Scientist: A phenylalanine on one of the target's helices lies against several aromatic side chains of the binder. What protein does it belong to?

Colleague: A PTS EIIA type-2 domain-containing protein from Comamonadaceae, possibly just one domain of it. The structures and every effect on binding here come from computation, not experiment.

Scientist: The target sequence is MIDLAQLRLDVEARVGVALSDATELFKFVDHIVSDGKRIQTGAVARQLALRQVRRGTSLGGGVAVPHAAVRRLPRARLIYIQLQAAITMDVSDHEAVRDVLTLLVRYPPSPADHALLECIRDPDMNPVLIDLLRRGCCAEVVERLARGA

The starting binder is RLFDYYDVLVRRLLDGAAGARNVSVEEFADALALIPDFSDLRVGETRVARVKSPSGALLEVTATKRRYVAD

Computed backbone of the complex, before any changes:
């Protein structure tokens, strides 16, 4: 069991967010993360969009996990966004998403960042992540992401 | 796009001291149920509240009302 304090990865939350689609969502995340100096405005949104085009990030159950590696990011960020109304993240999926758990890691990724990315991308972990999120086990989701299990 | 939202931090308190280690998403959701009680916050204001979850955990909720303006 990985200690969240040891990972230095807190869940940041934004509640009551009113957005219409994935593009607006990625701009909102960019707004939260970019400072316009270290991280150029628009860079976070671009990396999230590029990743999303490659393969959708919906896990089912109204949950999506957008993720990307971002240059000059000082540390990994995990940002939970609760939407007021569901949005479609991927037109081919048609699934409405209300809960968004965004993972941003450094580019190039640290070893810990690699583990988080591999866990998110592992198709065997998707059912585990969905089950944990549906049961309301955010801390366990973070621990699973960090361990790669 | 223009909307107000809440920037929220939830901490699980141990023995009344600061220093929560873990918050489940269920405990997180219990804390978020307080957000309607914060409707009188002005943008930029922060409120701290404590709630006892159904699990018996004491949670500290810190919520700041923020405004998002996008083009």
């Amino acid at each position: 069991m990985i200690d969240l304090a040891q990972l230095r990865l807190d869940v940041e939350a934004r509640v009551g967010v009113a957005l219409s689609d994935a593009t607006e969502l990625f701009k909102f995340v960019d707004h939260i993360v970019s400072d316009g100096k270290r991280i150029q405005t628009g860079a976070v949104a671009r990396q999230l969009a590029l990743r999303q085009v490659r393969r959708g990030t919906s896990l089912g159950g109204g949950v999506a996990v957008p993720h990307a590696a971002v240059r000059r990011l000082p540390r990994a960020r995990l940002i939970y966004i609760q939407l007021q109304a569901a949005i479609t993240m991927d037109v081919s999926d048609h699934e409405a998403v209300r809960d968004v758990l965004t993972l941003l890691v450094r580019y190039p990724p640290s070893p810990a960042d690699h583990a988080l990315l591999e866990c998110i991308r592992d198709p065997d972990m998707n059912p585990v992540l969905i089950d944990l999120l549906r049961r309301g086990c955010c801390a366990e989701v973070v621990e699973r992401l960090a361990r790669g299990a | 796009r223009l909307f107000d939202y809440y920037d929220v931090l939830v901490r699980r308190l141990l023995d009344g001291a600061a220093g929560a280690r873990n918050v489940s998403v269920e405990e997180f959701a219990d804390a978020l149920a307080l957000i309607p009680d914060f409707s009188d916050l002005r943008v930029g204001e922060t409120r701290v509240a404590r709630v006892k979850s159904p699990s018996g955990a004491l949670l500290e909720v810190t919520a700041t009302k923020r405004r998002y303006v996008a083009d």

How do they meet?

Colleague: That phenylalanine is target Phe28, contacted by binder Phe3, Tyr5 and Tyr68. The binder's first strand pairs with a target strand, Tyr6 and Val8 making backbone hydrogen bonds to target Val15 and Ala13. The binder has its own Phe28, on a helix, against target Ala13 and Tyr80.

Scientist: What do the swaps D7S and A70V do?

Colleague: Computed binding goes up, and this becomes the running best. On the first strand, Ser7 gives up the aspartate's salt bridge to target Arg14 but still rests against it. In a loop, Val70 reaches target Glu24, where alanine had no steady contact. Either swap could be responsible.

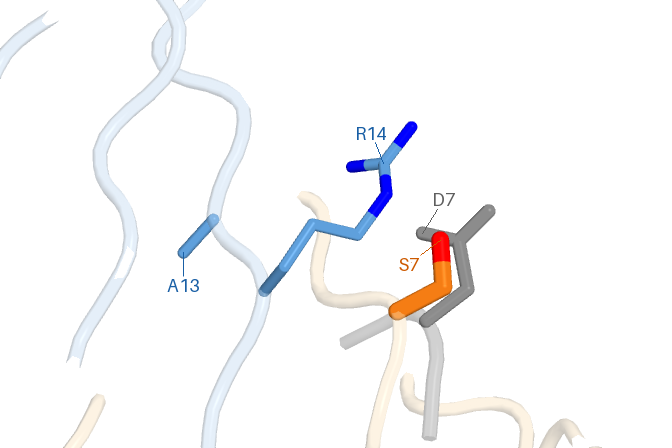
D7S beside target Ala13 and Arg14, with the old side chain gray, the new one orange and target residues blue. Throughout, dashed lines are the polar contacts of just the one model drawn; some don't hold up in repeat predictions, and the text doesn't count them.

Scientist: How about R1L with Y68N?

Colleague: The predicted effect is strongly negative. Binder Arg1 hydrogen-bonds to target Ala18 and Ser20 and forms a salt bridge with Glu24, none of which a leucine side chain can do. On the third strand, Asn68 only grazes target Phe28, whereas tyrosine covered both it and His31. Both losses probably matter.

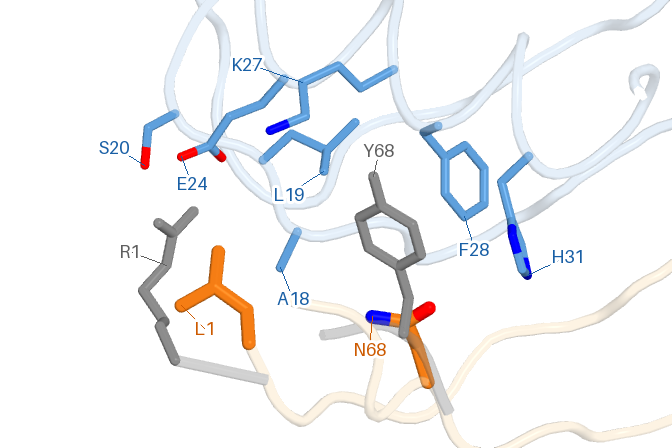
R1L and Y68N with target Ala18, Ser20, Glu24, Phe28 and His31.

Scientist: And S24T with A29F?

Colleague: Computed binding goes up, giving a new running best. On the binder's helix, Ala29 hardly reached the target, while Phe29 settles against target Tyr80, Leu133 and Cys138. Loop residue Thr24 merely brushes target Ala5. Filling a hydrophobic patch is the likelier explanation, although the swaps are not separated.

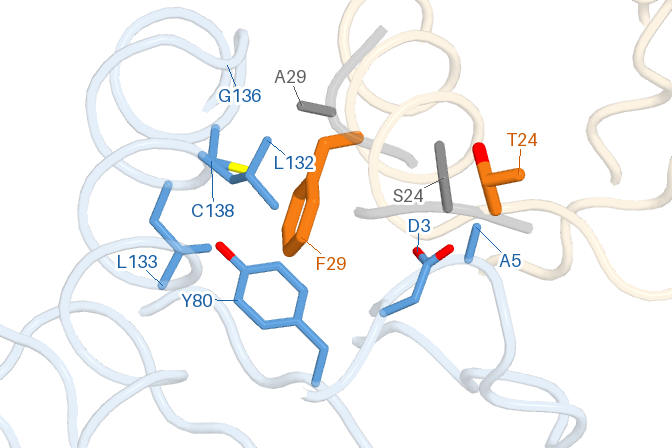
A29F and S24T with target Ala5, Tyr80, Leu133 and Cys138.

Scientist: What happens with F3Y and S7D?

Colleague: Computed binding goes down. Binder Tyr3 keeps target Val17, Ala18 and Leu19 and adds a hydrogen bond to the Ala18 backbone, but loses target Phe28. Asp7 restores the salt bridge to target Arg14 in place of serine's hydrogen bond. That charge pair apparently does not guarantee a gain, perhaps because charges are costly to strip of water.

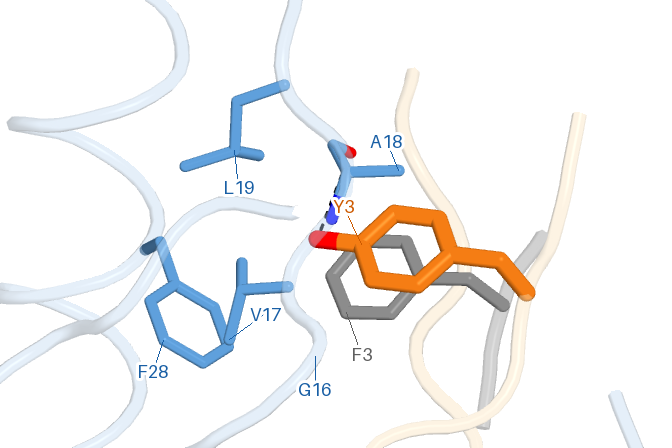
F3Y with target Val17, Ala18, Leu19 and Phe28.

Scientist: What about L9F and P36T?

Colleague: Computed binding holds about level. On the first strand, Phe9 lies against target Glu12 as leucine did. Loop residue Thr36 loses most of proline's contact with target Val141 and Arg144. New contacts elsewhere, including a salt bridge from binder Asp30 to target Arg135, may compensate. Neither swap is kept.

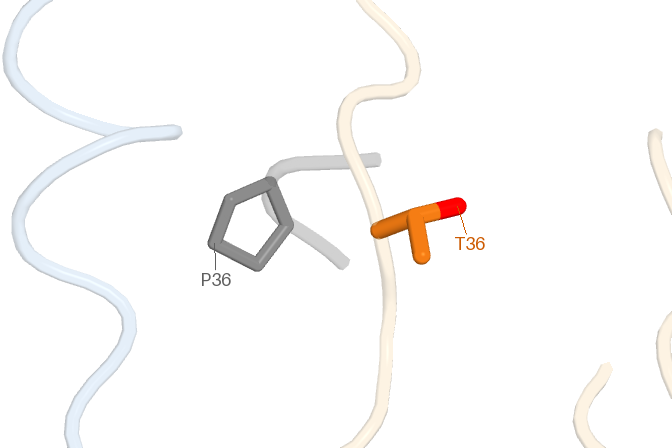
P36T, with the old binder laid onto the new pose and no target residue close enough to draw.

Scientist: How does a design with V8S and V70E fare?

Colleague: The predicted effect is strongly negative, and the model cannot place the binder reliably, so explanations are tentative. Binder Val8 paired with target Ala13, and serine favors a strand less than valine does. Glu70 could also be repelled by target Glu24, which Val70 touched.

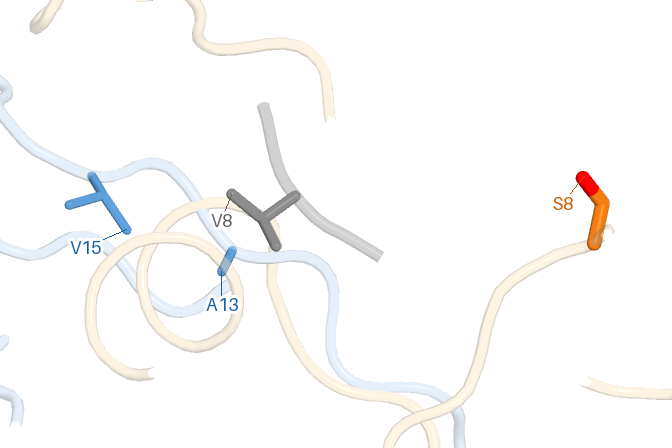
V8S near target Ala13 and Val15, with the variant laid onto the earlier design's pose.

Scientist: Suppose the swaps are Y5Q and N22K.

Colleague: Computed binding goes down sharply. Binder Tyr5 spans target Arg14, Val17 and Phe28, but the polar glutamine retains only Phe28. Binder Phe3 also loses target Val17, and Arg1 its hydrogen bond to target Ser20. Loop residue Lys22 leans on target Arg8, which asparagine only skimmed. Lost packing seems a likely cause, though those neighboring positive charges may contribute.

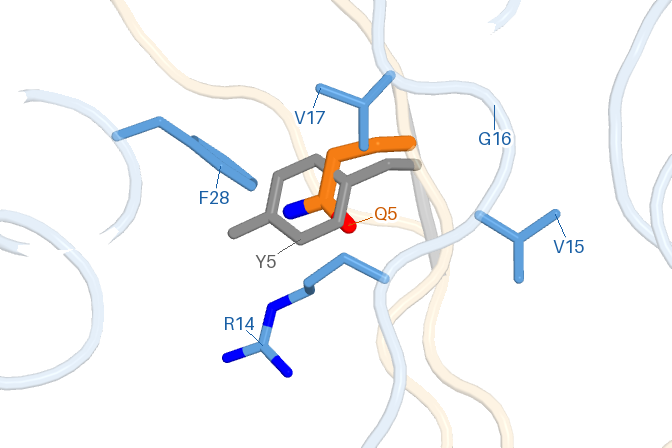
Y5Q with target Arg14, Val17 and Phe28.

Scientist: And S7Y with Y68L?

Colleague: The predicted effect is negative. Binder Tyr7 extends over target Glu12 and Arg14 but lacks serine's hydrogen bond. Leu68 keeps target Phe28 and loses His31, while nearby binder Val70 comes off target Glu24. Leucine may be too short to replace the tyrosine ring, though either swap could carry the cost.

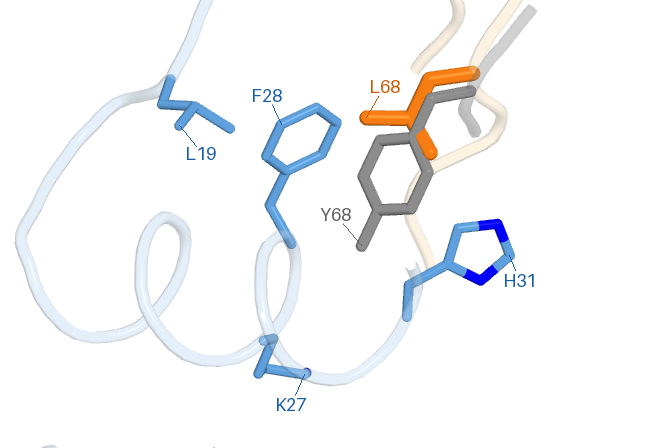
Y68L with target Lys27, Phe28 and His31.

Scientist: What comes of N22H and I35E?

Colleague: Computed binding is essentially unchanged. Both sit in binder loops. His22 makes a backbone hydrogen bond to target Arg8. Glu35, replacing a loosely touching isoleucine, contacts target Cys138 and hydrogen-bonds to the Ala139 backbone, but approaches the like-charged Glu140. The gains and repulsion may cancel, and the running best stands.

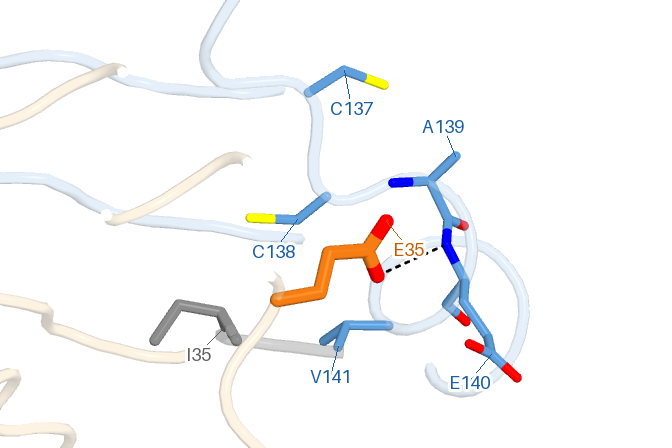
I35E near target Cys138, Ala139 and Glu140, with the old binder laid onto the new pose.

Scientist: What do A18Y and D71E change?

Colleague: The predicted effect is neutral. Binder loop position 18 has no lasting target contact as either residue. At the binder's end, the longer Glu71 forms a salt bridge with target Lys27, which aspartate scarcely reached. An exposed terminal charge pair probably adds little, and neither swap is retained.

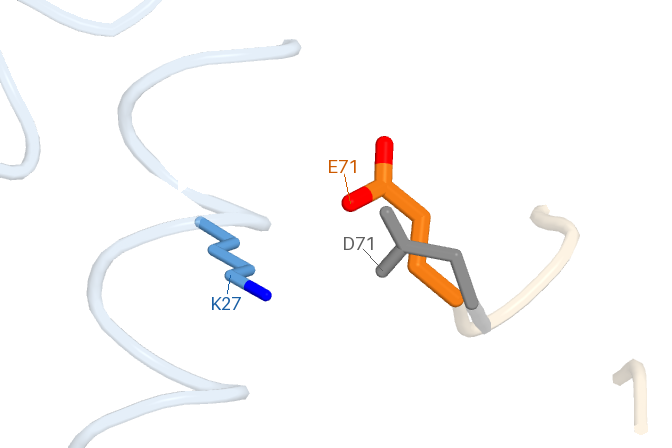
D71E with target Lys27.

Scientist: How about Y5W with Y68M?

Colleague: Computed binding goes down steeply, with no trustworthy bound arrangement to inspect. Both binder tyrosines lay against target Phe28. Tryptophan might crowd the space by target Arg14 and Val17, and methionine lacks a flat ring to lay against target His31, but these are guesses.

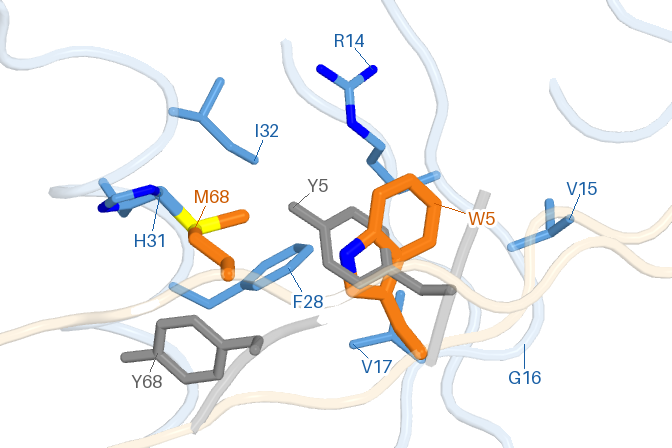
Y5W and Y68M with target Arg14, Val17, Phe28 and His31.

Scientist: And Y6F with L9K?

Colleague: The predicted effect is positive, and this design takes over as the running best. Binder Phe6 preserves the backbone pairing with target Val15 and the contact with Leu145, and adds Ala146. Dropping the hydroxyl may suit those nonpolar neighbors. Lys9 lies against target Glu12, a favorable charge match, though no salt bridge appears. Binder Leu32 also gains target Val141, and Asp30 a salt bridge to target Arg135. The swaps share the credit.

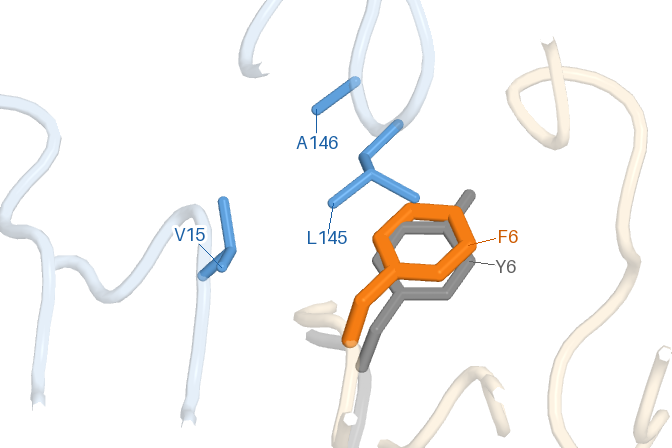
Y6F with target Val15, Leu145 and Ala146.

Scientist: What is the effect of V8A and A33F?

Colleague: Computed binding goes down. Binder Ala8 still pairs with target Ala13, though alanine is a poorer strand former. On the helix, Ala33 sat against target Gly136 with a backbone hydrogen bond. Phe33 trades that for contact with target Cys138 and Val141, and binder Leu32 loses Gly136 too. A small side chain may let the helix approach more closely.

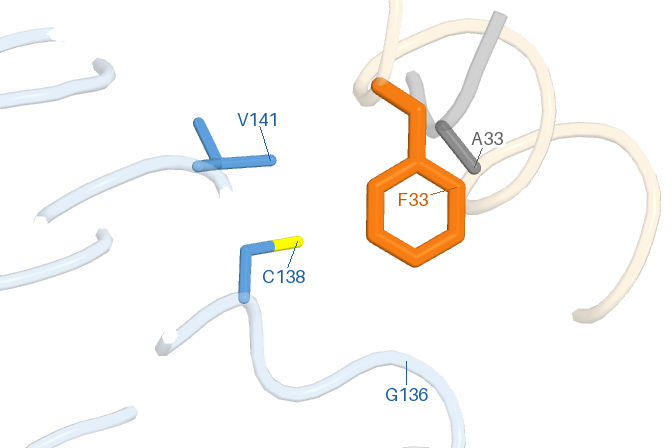
A33F near target Gly136, Cys138 and Val141, with the old binder laid onto the new pose.

Scientist: What about R1A and F6W?

Colleague: The predicted effect is negative and large. Binder Ala1 loses arginine's links to target Ser20 and Glu24. Trp6 keeps its backbone pairing but leaves target Leu145 and Ala146 for Val15 and Gly16. The binder shifts, and its Asn22 loses target Arg8 and Leu9. An oversized ring, a missing polar anchor or both could explain it.

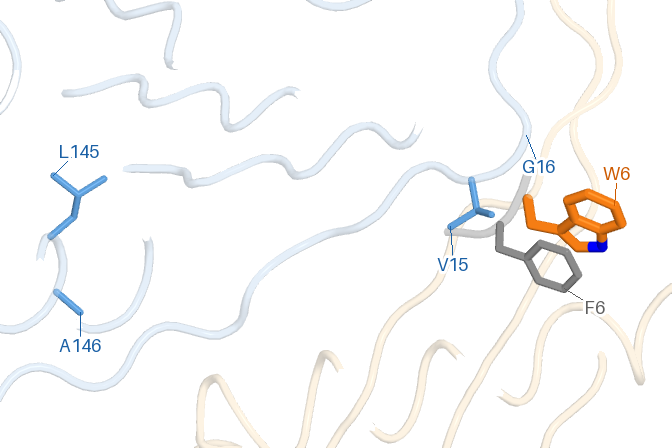
F6W with target Val15, Gly16, Leu145 and Ala146.

Scientist: How do Y5M and F38L turn out?

Colleague: Computed binding stays about the same. Binder Met5 reaches target Arg14, Val17 and Phe28 just as tyrosine did, so a flexible hydrophobic chain seems adequate there. Loop residue Leu38 loses phenylalanine's contacts with target Arg144 and Leu145, perhaps offset by a new salt bridge from binder Glu26 to target Arg135. Neither swap carries forward.

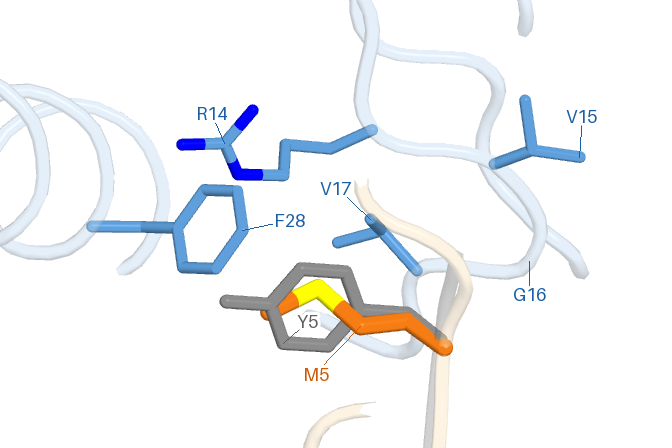
Y5M with target Arg14, Val17 and Phe28.

Scientist: And F29Y with L32I?

Colleague: Computed binding goes down by a wide margin. On the binder's helix, Tyr29 keeps most of phenylalanine's neighbors but brings a hydroxyl near target Leu132 and Leu133. Ile32 loses leucine's contacts with target Tyr80 and Gly136, and binder Asp37 and Phe38 come away from target Arg144. This patch may be sensitive to added polarity, altered branching or both.

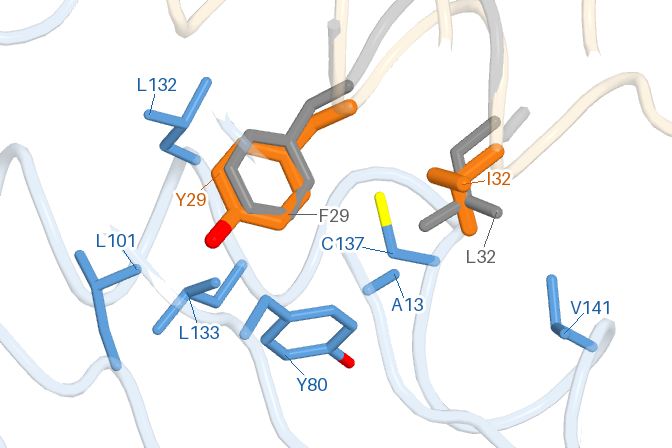
F29Y and L32I with target Tyr80, Leu132, Leu133, Cys137 and Val141.

Scientist: What do V25I and F28Y do in that helix?

Colleague: The predicted effect is negative. Binder Ile25 keeps valine's backbone bonds to target Ala5 and Leu7 but exchanges side-chain contact with Leu9 for Leu7. Binder Tyr28 gains a hydrogen bond to the target Ala13 backbone and loses Glu12. Binder Asn22 and Thr24 lose contacts as well, suggesting that the extra bulk disturbs a snug fit.

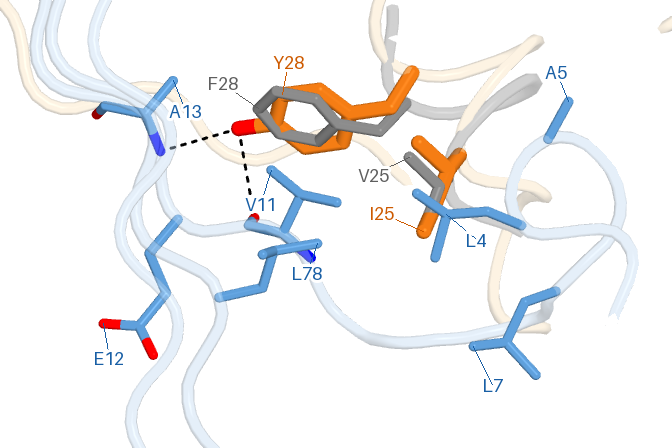
V25I and F28Y with target Leu4, Ala5, Leu7, Val11, Glu12 and Ala13.

Scientist: How about S7H and D37N?

Colleague: Computed binding hardly moves. Binder His7 touches and hydrogen-bonds to both target Glu12 and Arg14, where serine engaged only Arg14. Loop residue Asn37 loosens aspartate's contact with target Arg144. The changes may balance, so the running best remains.

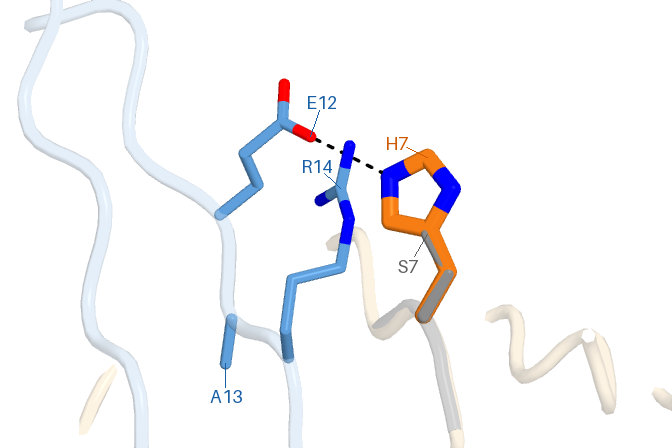
S7H with target Glu12, Ala13 and Arg14.

Scientist: Which design comes out best overall?

Colleague: The one carrying Y6F, D7S, L9K, S24T, A29F and A70V. Its computed binding is far above the starting binder's, and its interface is predicted with confidence.

Its sequence is RLFDYFSVKVRRLLDGAAGARNVTVEEFFDALALIPDFSDLRVGETRVARVKSPSGALLEVTATKRRYVVD

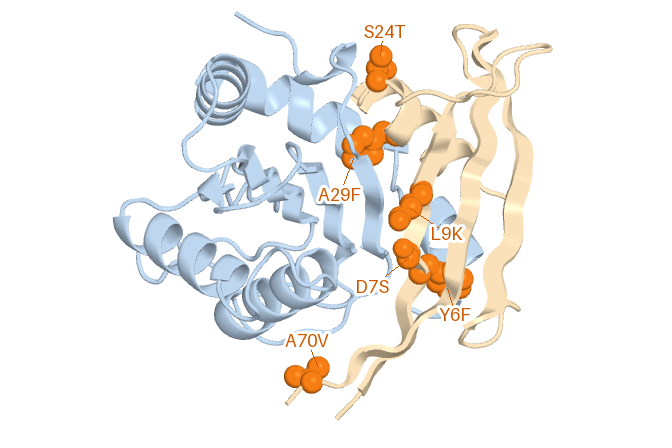
The final complex, with the target pale blue, the binder pale orange and side chains that differ from the start as orange spheres.

Scientist: So what does this target want from a binder?

Colleague: The predictions favor a paired strand beside a closely fitted hydrophobic helix, though swaps made in pairs leave individual preferences inferred. On the binder's strand, they favor Phe6 and Val8 opposite target Val15 and Ala13, with an uncharged hydrogen bonder such as serine or histidine at position 7. Around target Val17 and Phe28, they favor binder Phe3, tyrosine or methionine at position 5, and Tyr68. Binder Arg1 supplies the reach and charge for target Ser20 and Glu24.

On the binder's helix, they favor Val25, Phe28, Phe29 and Leu32 against the surface running from target Leu4 past Tyr80 to Leu133, with a small Ala33 facing target Gly136.

The predictions argue against tryptophan at binder positions 5 or 6, glutamine at 5, hydroxyls on the rings at 3, 28 or 29, and an acid at 70 near target Glu24. Extra hydrogen bonds and salt bridges seem a poor trade when they cost close packing.